# Questions for a nanobody on a Helicobacter toxin

How does a small antibody domain hold on to a bacterial toxin, and which of its side chains matter? The target is a toxin from Helicobacter, and the binder is a nanobody of 121 residues. Every structure and every binding outcome here is a computer prediction, not a measurement. Residues are numbered sequentially along each chain as shown, not by an antibody scheme.

Target, the Helicobacter toxin: MKKVYLALLLMIGLLYAQDPIEDLPDFTPQFSIRSLYSGDILISKKSSMPTPNWKIRDVTIPELAKSDFAEALFKLGYVQFYHPQDDNRCIGIDEAGFFTDRNCKQDIDSKKYETIFSIMPTNTGAVQIRSLVLDKNQCISVFHTTAIPRGRDFGINPCDFSALVLIDLKTLLILAPPLGEFMLNN

Starting nanobody: QVQLQESGGGVVGPGGSLRLACAFSGRTPSIIGMAWFRQTPGEERDFVAAIRLSDDETSYGDFVEGRFTITRDNAKNTVNLQMNFLKPEDTADYYCAALAYDEDGKFRDYWGQGTQVTVSS

Structure prediction before any mutation:
């Protein structure tokens, strides 16, 4: 009897996937994420599918929102940024505070929330992208490293929520049109 | 040294009212917003109410159901929580919190010591 119920649940799910409007184009936008400070682009480090382009989705995590003071004040919501060709590969922040690719679903299931962000508008036309790691007050930033040959890279620095004069330029990011997609298709 | 101080907690019967207050003692940092959270023993902290100082925008936890009102005194950088129609499930420690810039210009949380609210017959 349990196997019959599991099969029925799967069949119900498949029936719902046959919505008549499924012919509509997928207009999920792609975009690049560029540092206003350096011009650097946040690029997936997966060697088999490198990309400067990302997609975005809303994520609802009610138990997380209950304890997030910045969310209570600003109600910005939560998002994941995912790879255009692999919707389970997300922008994440590793344990050392640097950009990495992470499994989107595993991150949520494990409650690490290394792939969960809030986009914070600024008065400059750029945004800050808040990470929930550490103290929930960290923003994606570009770095200069002293280690050769690492060069510039992305990671976290403290956010600036209201100090218009004191915004660290290294935390300012532009969500720009996708790059290289036009050249690759032509 | 910068500290948040809550006051106004106590014991009240069901359907009663209490007014909590929260203020910084000492030097007040550059406050972005203030909030109330509550916690019962053995449970996670719950969001109660928040107010953003730039525009007085407020928000409330779902369990509030219109019974609580957060307000602030602009002159004193204090916030109050008016709690009406109290129920036994509102029994908890109530913590005031502030989101502010510290002396280094870094964004951080400030938390009070808490004040007990007990709703009993």
């Amino acid at each position: 009897m349990k196997k019959v119920y599991l099969a029925l649940l799967l069949m119900i799910g498949l029936l719902y996937a046959q919505d008549p409007i499924e012919d509509l184009p997928d207009f999920t936008p792609q975009f690049s994420i560029r540092s206003l400070y350096s011009g650097d682009i946040l690029i997936s480090k997966k060697s088999s599918m490198p990309t400067p382009n990302w997609k975005i989705r809303d994520v609802t995590i009610p138990e997380l929102a209950k304890s997030d003071f910045a969310e209570a004040l600003f109600k910005l919501g939560y998002v994941q940024f995912y790879h255009p060709q692999d919707d389970n590969r997300c922008i994440g922040i590793d344990e050392a505070g640097f950009f990495t690719d992470r499994n989107c679903k595993q991150d949520i299931d494990s409650k690490k929330y290394e792939t969960i962000f809030s986009i914070m508008p600024t008065n400059t036309g750029a945004v800050q992208i808040r990470s929930l790691v550490l103290d929930k007050n960290q923003c994606i930033s570009v770095f200069h490293t002293t280690a050769i040959p690492r060069g510039r890279d992305f990671g976290i620095n403290p956010c600036d929520f209201s100090a218009l004069v004191l915004i660290d330029l290294k935390t300012l990011l532009i969500l720009a049109p996708p790059l290289g997609e036009f050249m690759l298709n032509n | 040294q910068v500290q948040l101080q809550e006051s106004g907690g106590g014991v009240v019967g069901p359907g009663g009212s209490l007014r909590l207050a929260c203020a910084f003692s000492g030097r007040t940092p550059s406050i972005i917003g203030m909030a109330w959270f509550r916690q019962t023993p053995g449970e996670e902290r719950d969001f109660v109410a928040a107010i953003r100082l730039s525009d007085d925008e407020t928000s409330y936890g779902d369990f509030v159901e219109g019974r609580f009102t957060i307000t602030r005194d602009n002159a004193k950088n204090t916030v109050n929580l008016q709690m009406n129609f109290l129920k036994p499930e509102d029994t908890a420690d109530y913590y005031c919190a502030a989101l502010a810039y510290d002396e280094d210009g870094k964004f951080r949380d400030y938390w009070g010591q808490g004040t007990q609210v007990t709703v009993s017959s």

How does the starting design sit? It is modelled against a target helix running from Lys66 to Phe74, and against a loop around Asp160 to Ser162. On the helix side, the binder's Ala35, Phe37, Ala97 and Leu99 all rest on the target's Phe69, and Leu99 also touches Leu73. Arg52 hydrogen-bonds to the backbone of Leu73 and lies against Phe74, while Ser59 hydrogen-bonds to the backbone of Ala72. Phe47 pairs with Lys66, backbone to backbone. On the loop side, Tyr101 hydrogen-bonds to the backbone of Phe161 and Ser162, and Phe107 covers Asn137 and Phe161.

Each mutant below is built on the running best, which at first is this starting design.

## 1. Arg52→Tyr with Leu99→Phe

Is predicted binding gained or reduced with Arg52→Tyr and Leu99→Phe, one in CDR2 and one in CDR3? Reduced, and by a large margin. Arg52 holds the backbone of the target's Leu73, and Leu99 nestles against Phe69 and Leu73. The model finds no reliable placement for the mutant, so there are no new contacts to read. Perhaps tyrosine cannot replace arginine's long, charged side chain, or phenylalanine is too bulky at 99; the pair cannot say which. The starting design remains the running best.

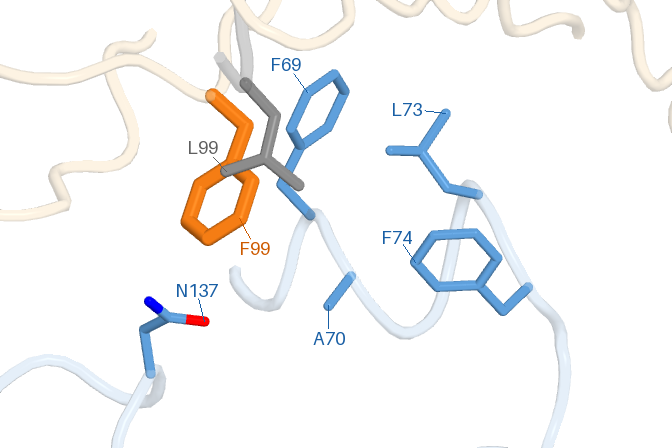
Close-up of Leu99→Phe, with the old side chain gray, the new one orange and target residues including Phe69, Leu73 and Phe74 blue. Here and below, any dashes link polar atoms that lie close in one sampled model; only those that persist from model to model count as bonds in the text.

## 2. Arg52→Tyr with Tyr101→Leu

What is the net effect on predicted binding when the running best is altered to give the Arg52→Tyr, Tyr101→Leu mutant? A large net loss. Tyr101, in CDR3, hydrogen-bonds to the backbone of the target's Phe161 and Ser162. Leucine has no polar group in its side chain to do the same, which may contribute. But Arg52 changes too, and again no dependable pose emerges, so the blame stays shared. The running best stands.

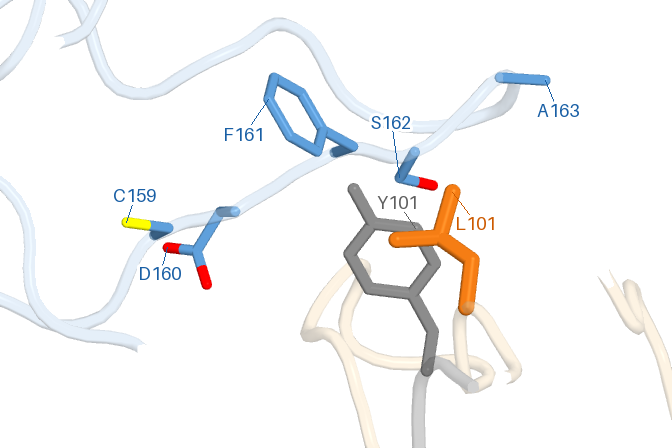
Close-up of Tyr101→Leu, with target residues including Asp160, Phe161 and Ser162.

## 3. Met34→Tyr with Phe107→Glu

Suppose someone swapped in Met34→Tyr and Phe107→Glu. Would that be a predicted upgrade for binding? No, more of a wash. Residue 34, in CDR1, makes only glancing contact with the target's Phe69 and Leu73, before and after. At 107, in CDR3, phenylalanine's contact with Asn137 gives way to glutamate's hydrogen bonds to the backbone of Phe161 and Ser162. Glutamate also sits near the target's Asp160, and two negative charges repel, which may offset the new bonds. The running best is unchanged.

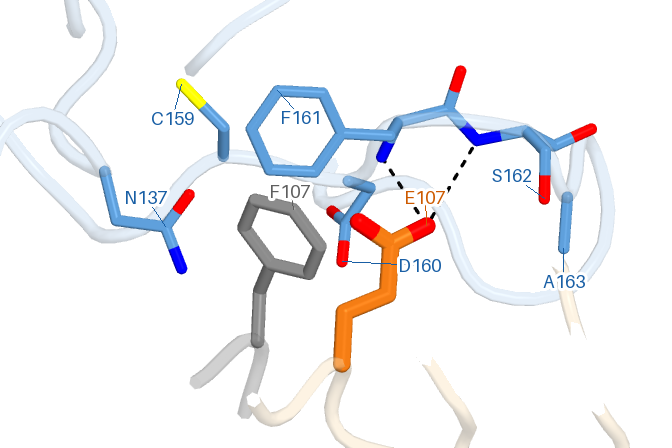
Close-up of Phe107→Glu, with target residues including Asn137, Asp160, Phe161 and Ser162.

## 4. Met34→Phe with Arg52→Ser

Is predicted binding gained or reduced with Met34→Phe and Arg52→Ser? Reduced, heavily. Met34 has little contact to lose, whereas Arg52 bonds to the backbone of Leu73 and covers Phe74. Serine is short and uncharged, so it probably cannot reach as arginine does. Still, the mutant has no trustworthy pose, and the phenylalanine at 34 may share the fault. The running best carries on.

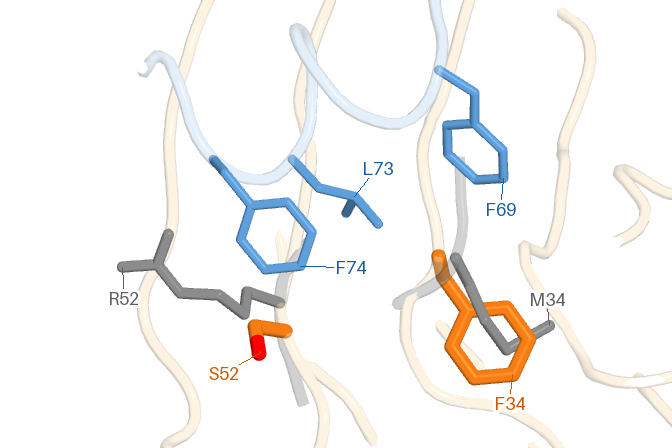
Close-up of Arg52→Ser and Met34→Phe, with target residues Phe69, Leu73 and Phe74.

## 5. Ala35→Asn with Leu99→Glu

What is the net effect on predicted binding when the running best takes Ala35→Asn and Leu99→Glu? A large net loss. Both positions, in CDR1 and CDR3, face the target's Phe69, and Leu99 reaches Leu73 as well. These are greasy surroundings, so a polar amide and a negative charge are likely to be poor company. With no settled pose, the two effects cannot be separated. The running best holds its place.

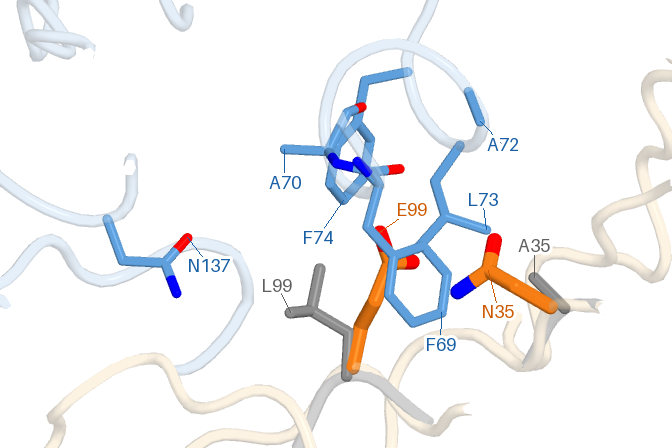
Close-up of Leu99→Glu and Ala35→Asn, the mutant laid onto the earlier design's pose, with target residues including Phe69, Ala72 and Leu73.

## 6. Gly33→Tyr with Phe107→Asn

Suppose someone swapped in Gly33→Tyr and Phe107→Asn. Would that be a predicted upgrade for binding? No, a downgrade, plain though not among the largest. Gly33, in CDR1, only grazes the target's Phe69 and Leu73, while Phe107 covers Asn137 and Phe161. Asparagine is smaller and polar, so it probably offers less cover for Phe161. The large tyrosine at 33 may also matter, and the model gives no firm pose to decide between them. The running best stays.

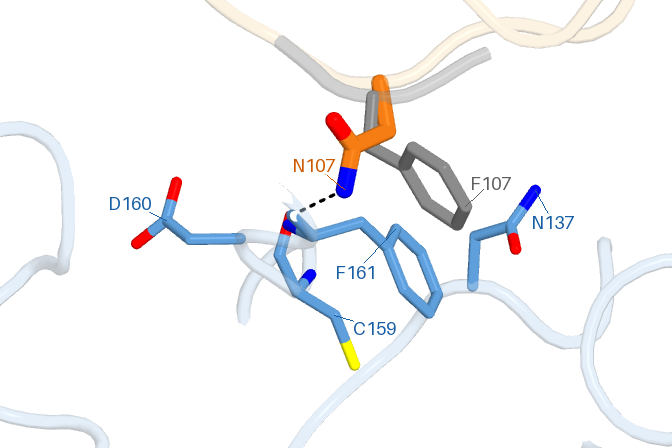
Close-up of Phe107→Asn, with target residues Asn137, Cys159, Asp160 and Phe161.

## 7. Ala50→Arg with Ala98→Ile

Is predicted binding gained or reduced with Ala50→Arg and Ala98→Ile? Neither; it is about unchanged. In CDR2, Ala50 rests on the target's Ala72, and arginine there gains hydrogen bonds to the backbone of Ala72 and Leu73. Yet Ser59 loses its own bond to the backbone of Ala72, and Ile32 and Arg52 both leave Phe74. The new contacts seem to be paid for by the old ones. Residue 98, in CDR3, only brushes Phe69 either way. The running best does not change.

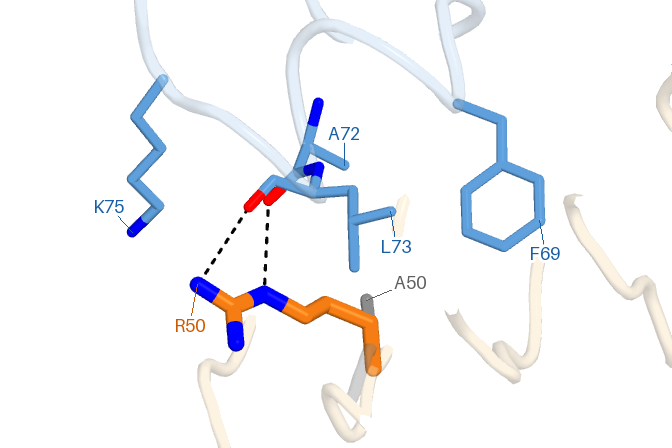
Close-up of Ala50→Arg, with target residues Phe69, Ala72, Leu73 and Lys75.

## 8. Gly105→Thr with Phe107→Trp

What is the net effect on predicted binding when the running best is altered to give the Gly105→Thr, Phe107→Trp mutant? A large net gain. Both mutations lie in CDR3. Trp107 hydrogen-bonds to the target's Asp160 and covers Asp160, Phe161 and Ser162, and Leu99 now reaches Phe161 too. Tyr101 gives up part of its hold on the same loop. Tryptophan's broad aromatic surface, with a polar group on it, probably suits this patch. Thr105 has no steady contact with the target, but its share is untested. Both mutations are carried forward in a new running best.

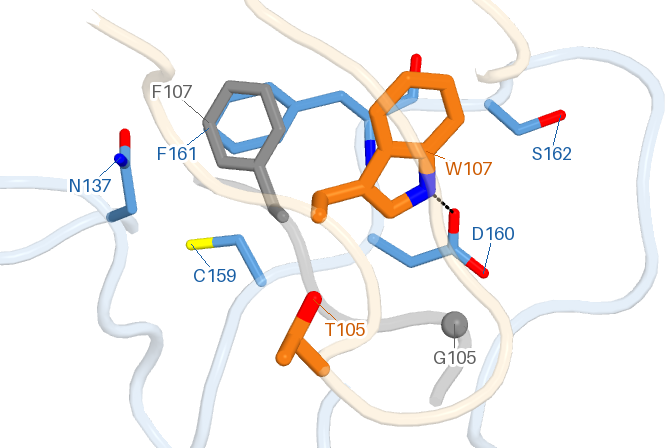
Close-up of Phe107→Trp and Gly105→Thr, with target residues including Asn137, Asp160, Phe161 and Ser162.

## 9. Trp107→Arg with Asp109→Leu

Suppose someone swapped in Trp107→Arg and Asp109→Leu. Would that be a predicted upgrade for binding? No, a severe downgrade. Might arginine's positive charge have been drawn to the target's Asp160? In the model it makes no steady contact at all, and tryptophan's whole patch is lost. At 109, also in CDR3, leucine still touches Phe69 but loses the hydrogen bond to Asn137, as expected of a side chain with no polar group. Either loss could weigh here. The running best keeps Trp107 and Asp109.

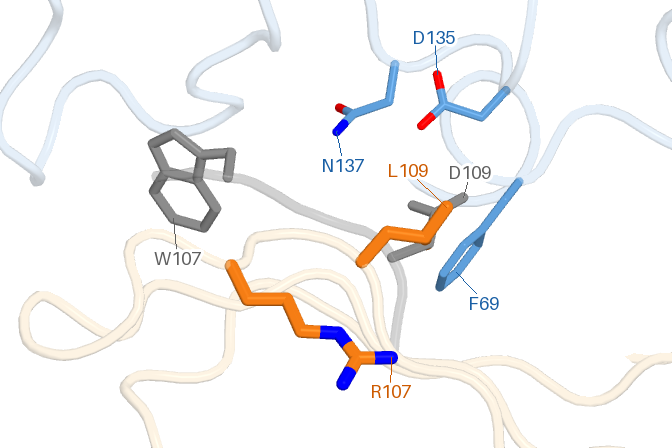
Close-up of Trp107→Arg and Asp109→Leu, the old binder laid onto the new pose, with target residues Phe69, Asp135 and Asn137.

## 10. Met34→Ile with Asp109→Asn

Is predicted binding gained or reduced with Met34→Ile and Asp109→Asn? Gained, plainly. Asn109 keeps both of aspartate's contacts, resting on the target's Phe69 and hydrogen-bonding to Asn137. Ile34 still makes only slight contact, and Tyr101 picks up Val165. These contacts barely explain the gain; perhaps it helps to keep the bond without a negative charge. Both mutations join the running best.

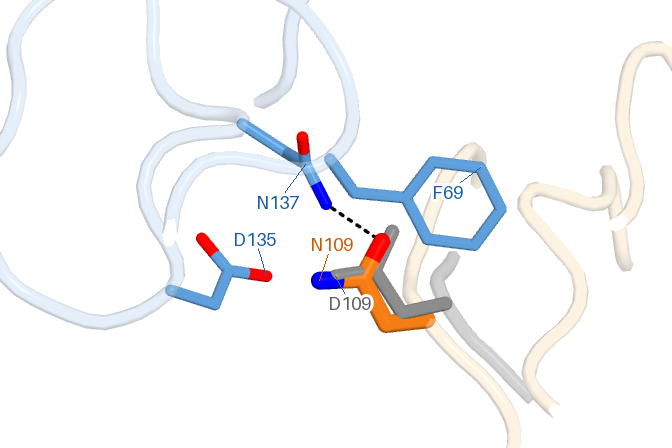
Close-up of Asp109→Asn, with target residues Phe69, Asp135 and Asn137.

## 11. Ala35→Leu with Arg108→Ala

What is the net effect on predicted binding when the running best takes Ala35→Leu and Arg108→Ala? A clear net gain. Leu35 still rests on the target's Phe69 and now reaches Leu73, and Leu99 adds Ala70. A larger greasy side chain probably fills this greasy spot better than alanine. Residue 108, in CDR3, only skims Asn137 before and after, so its part is unclear. Both mutations go into a new running best.

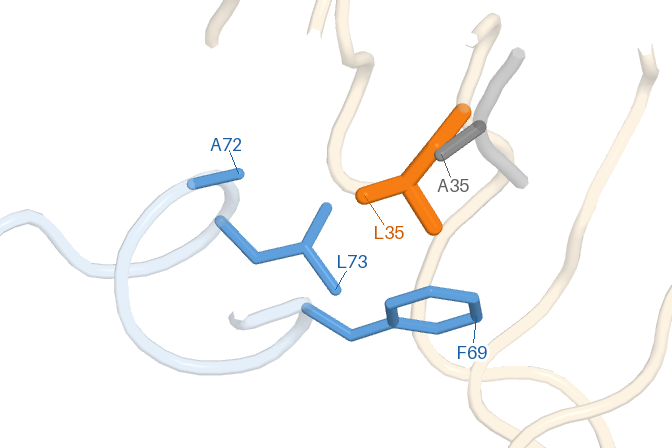
Close-up of Ala35→Leu, with target residues Phe69, Ala72 and Leu73.

## 12. Leu35→Tyr with Leu99→Trp

Suppose someone swapped in Leu35→Tyr and Leu99→Trp. Would that be a predicted upgrade for binding? No, a steep downgrade, even though both new side chains touch more of the target. Tyr35 even hydrogen-bonds to the backbone of Phe69. Elsewhere, though, Phe47 loses its backbone pairing with Lys66, and Arg52 loses its bond to the backbone of Leu73. The added bulk may be disturbing these neighbors. The running best retains both leucines.

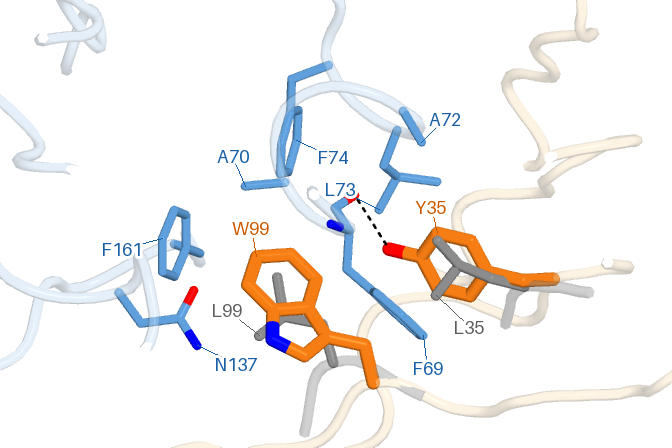
Close-up of Leu99→Trp and Leu35→Tyr, with target residues including Phe69, Leu73, Phe74 and Phe161.

## 13. Leu35→Val with Leu99→Val

Is predicted binding gained or reduced with Leu35→Val and Leu99→Val? Reduced, by a wide margin. Valine is greasy too, but smaller. At 99 it loses the target's Ala70 and Phe161, and the whole pose shifts. Trp107 leaves Asp160 and Ser162, and Asn109 drops its bond to Asn137. A new salt bridge from Lys106 to Asp160 does not make up for this. Side chains that are too short may leave the helix poorly filled. The running best is kept.

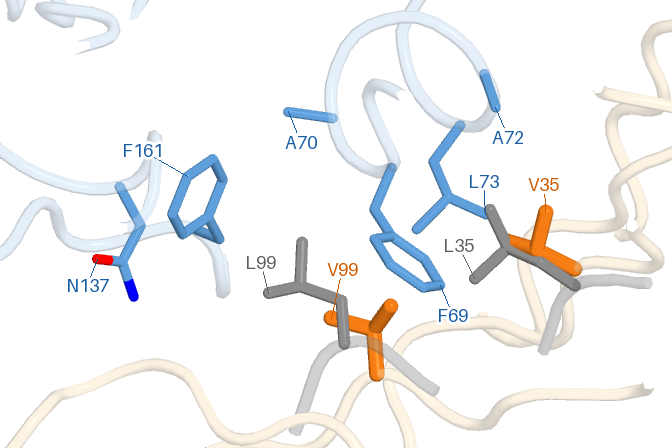
Close-up of Leu99→Val and Leu35→Val, with target residues including Phe69, Ala70, Leu73 and Phe161.

## 14. Ile32→Trp with Trp107→His

What is the net effect on predicted binding when the running best is altered to give the Ile32→Trp, Trp107→His mutant? A plain net loss. The new Trp32, in CDR1, does cover the target's Phe161 and Ser162, but His107 makes no steady contact. Histidine is aromatic but smaller, so it probably cannot span tryptophan's patch. A tryptophan at 32 does not make good the loss. The running best goes on as before.

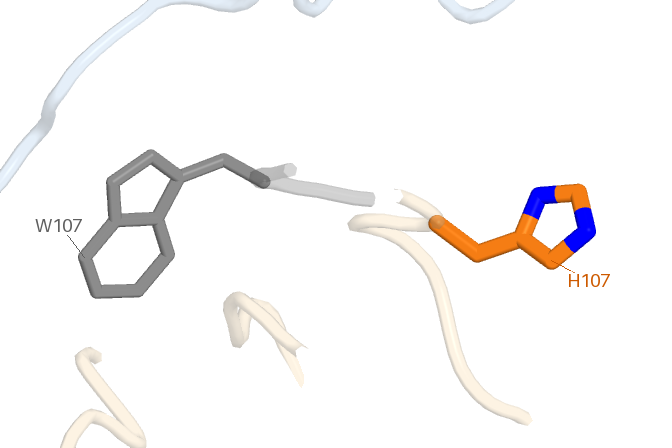
Close-up of Trp107→His, the old binder laid onto the new pose, with no target residue close enough to be drawn.

## 15. Gly33→Thr with Ile51→Phe

Suppose someone swapped in Gly33→Thr and Ile51→Phe. Would that be a predicted upgrade for binding? No, a drastic downgrade. Both residues only graze the target's Leu73, so lost contacts do not explain the size of the drop. Both mutations add bulk, which may be poorly tolerated here, but without a dependable pose that remains a guess. The running best is not replaced.

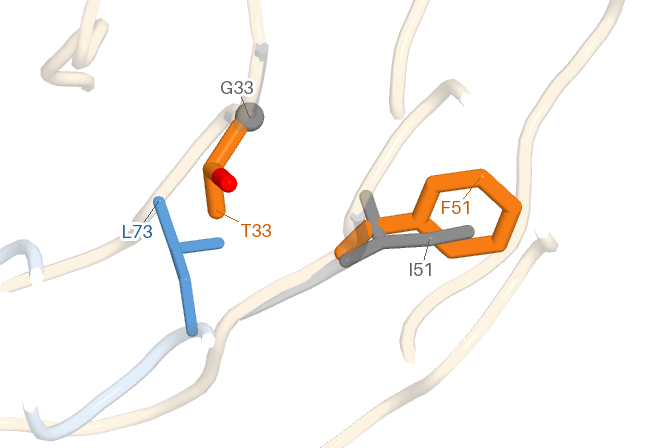
Close-up of Gly33→Thr and Ile51→Phe, the mutant laid onto the earlier design's pose, with target residue Leu73.

## Where does this leave the design?

The overall best is the mutant from question 11. It carries Met34→Ile, Ala35→Leu, Gly105→Thr, Phe107→Trp, Arg108→Ala and Asp109→Asn, and its predicted binding is far better than the starting design's.

Final nanobody: QVQLQESGGGVVGPGGSLRLACAFSGRTPSIIGILWFRQTPGEERDFVAAIRLSDDETSYGDFVEGRFTITRDNAKNTVNLQMNFLKPEDTADYYCAALAYDEDTKWANYWGQGTQVTVSS

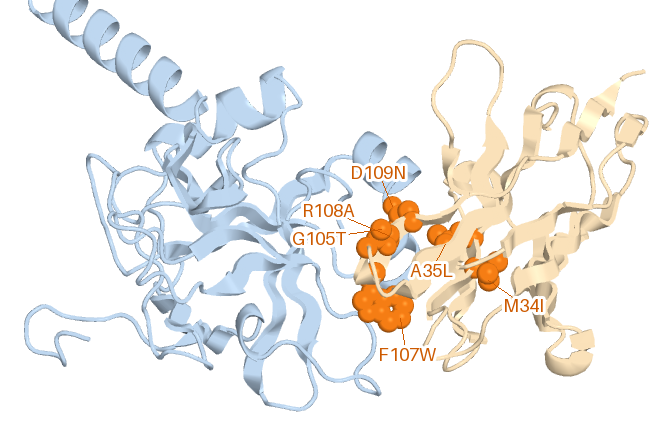
The whole final complex, with the target pale blue, the binder pale orange and the side chains that differ from the start shown as orange spheres.

## What does this target want from a binder?

The predictions favor a greasy, well-sized fit against the helix. Leucine serves best at 35 and 99, facing Phe69 and Leu73. Every replacement of Leu99, whether larger, smaller or charged, comes with a large predicted loss, though always beside a second mutation.

At 107, they favor a large aromatic side chain over the loop at Asp160 to Ser162. Tryptophan does best, glutamate merely matches phenylalanine, and asparagine, arginine and histidine all appear in weaker mutants. At 109, a neutral side chain that can still hydrogen-bond to Asn137 looks best.

Arg52 is worth keeping for its hold on the backbone of Leu73, since both tyrosine and serine accompany large losses. Tyr101 probably deserves the same care, on thinner evidence. What is best avoided? Bulk at Gly33 is suspect, and so is a negative charge near Asp160. More contacts alone are no guarantee, as question 12 shows. Because the mutations always come in pairs, each of these lessons is a lead to test, not a settled rule.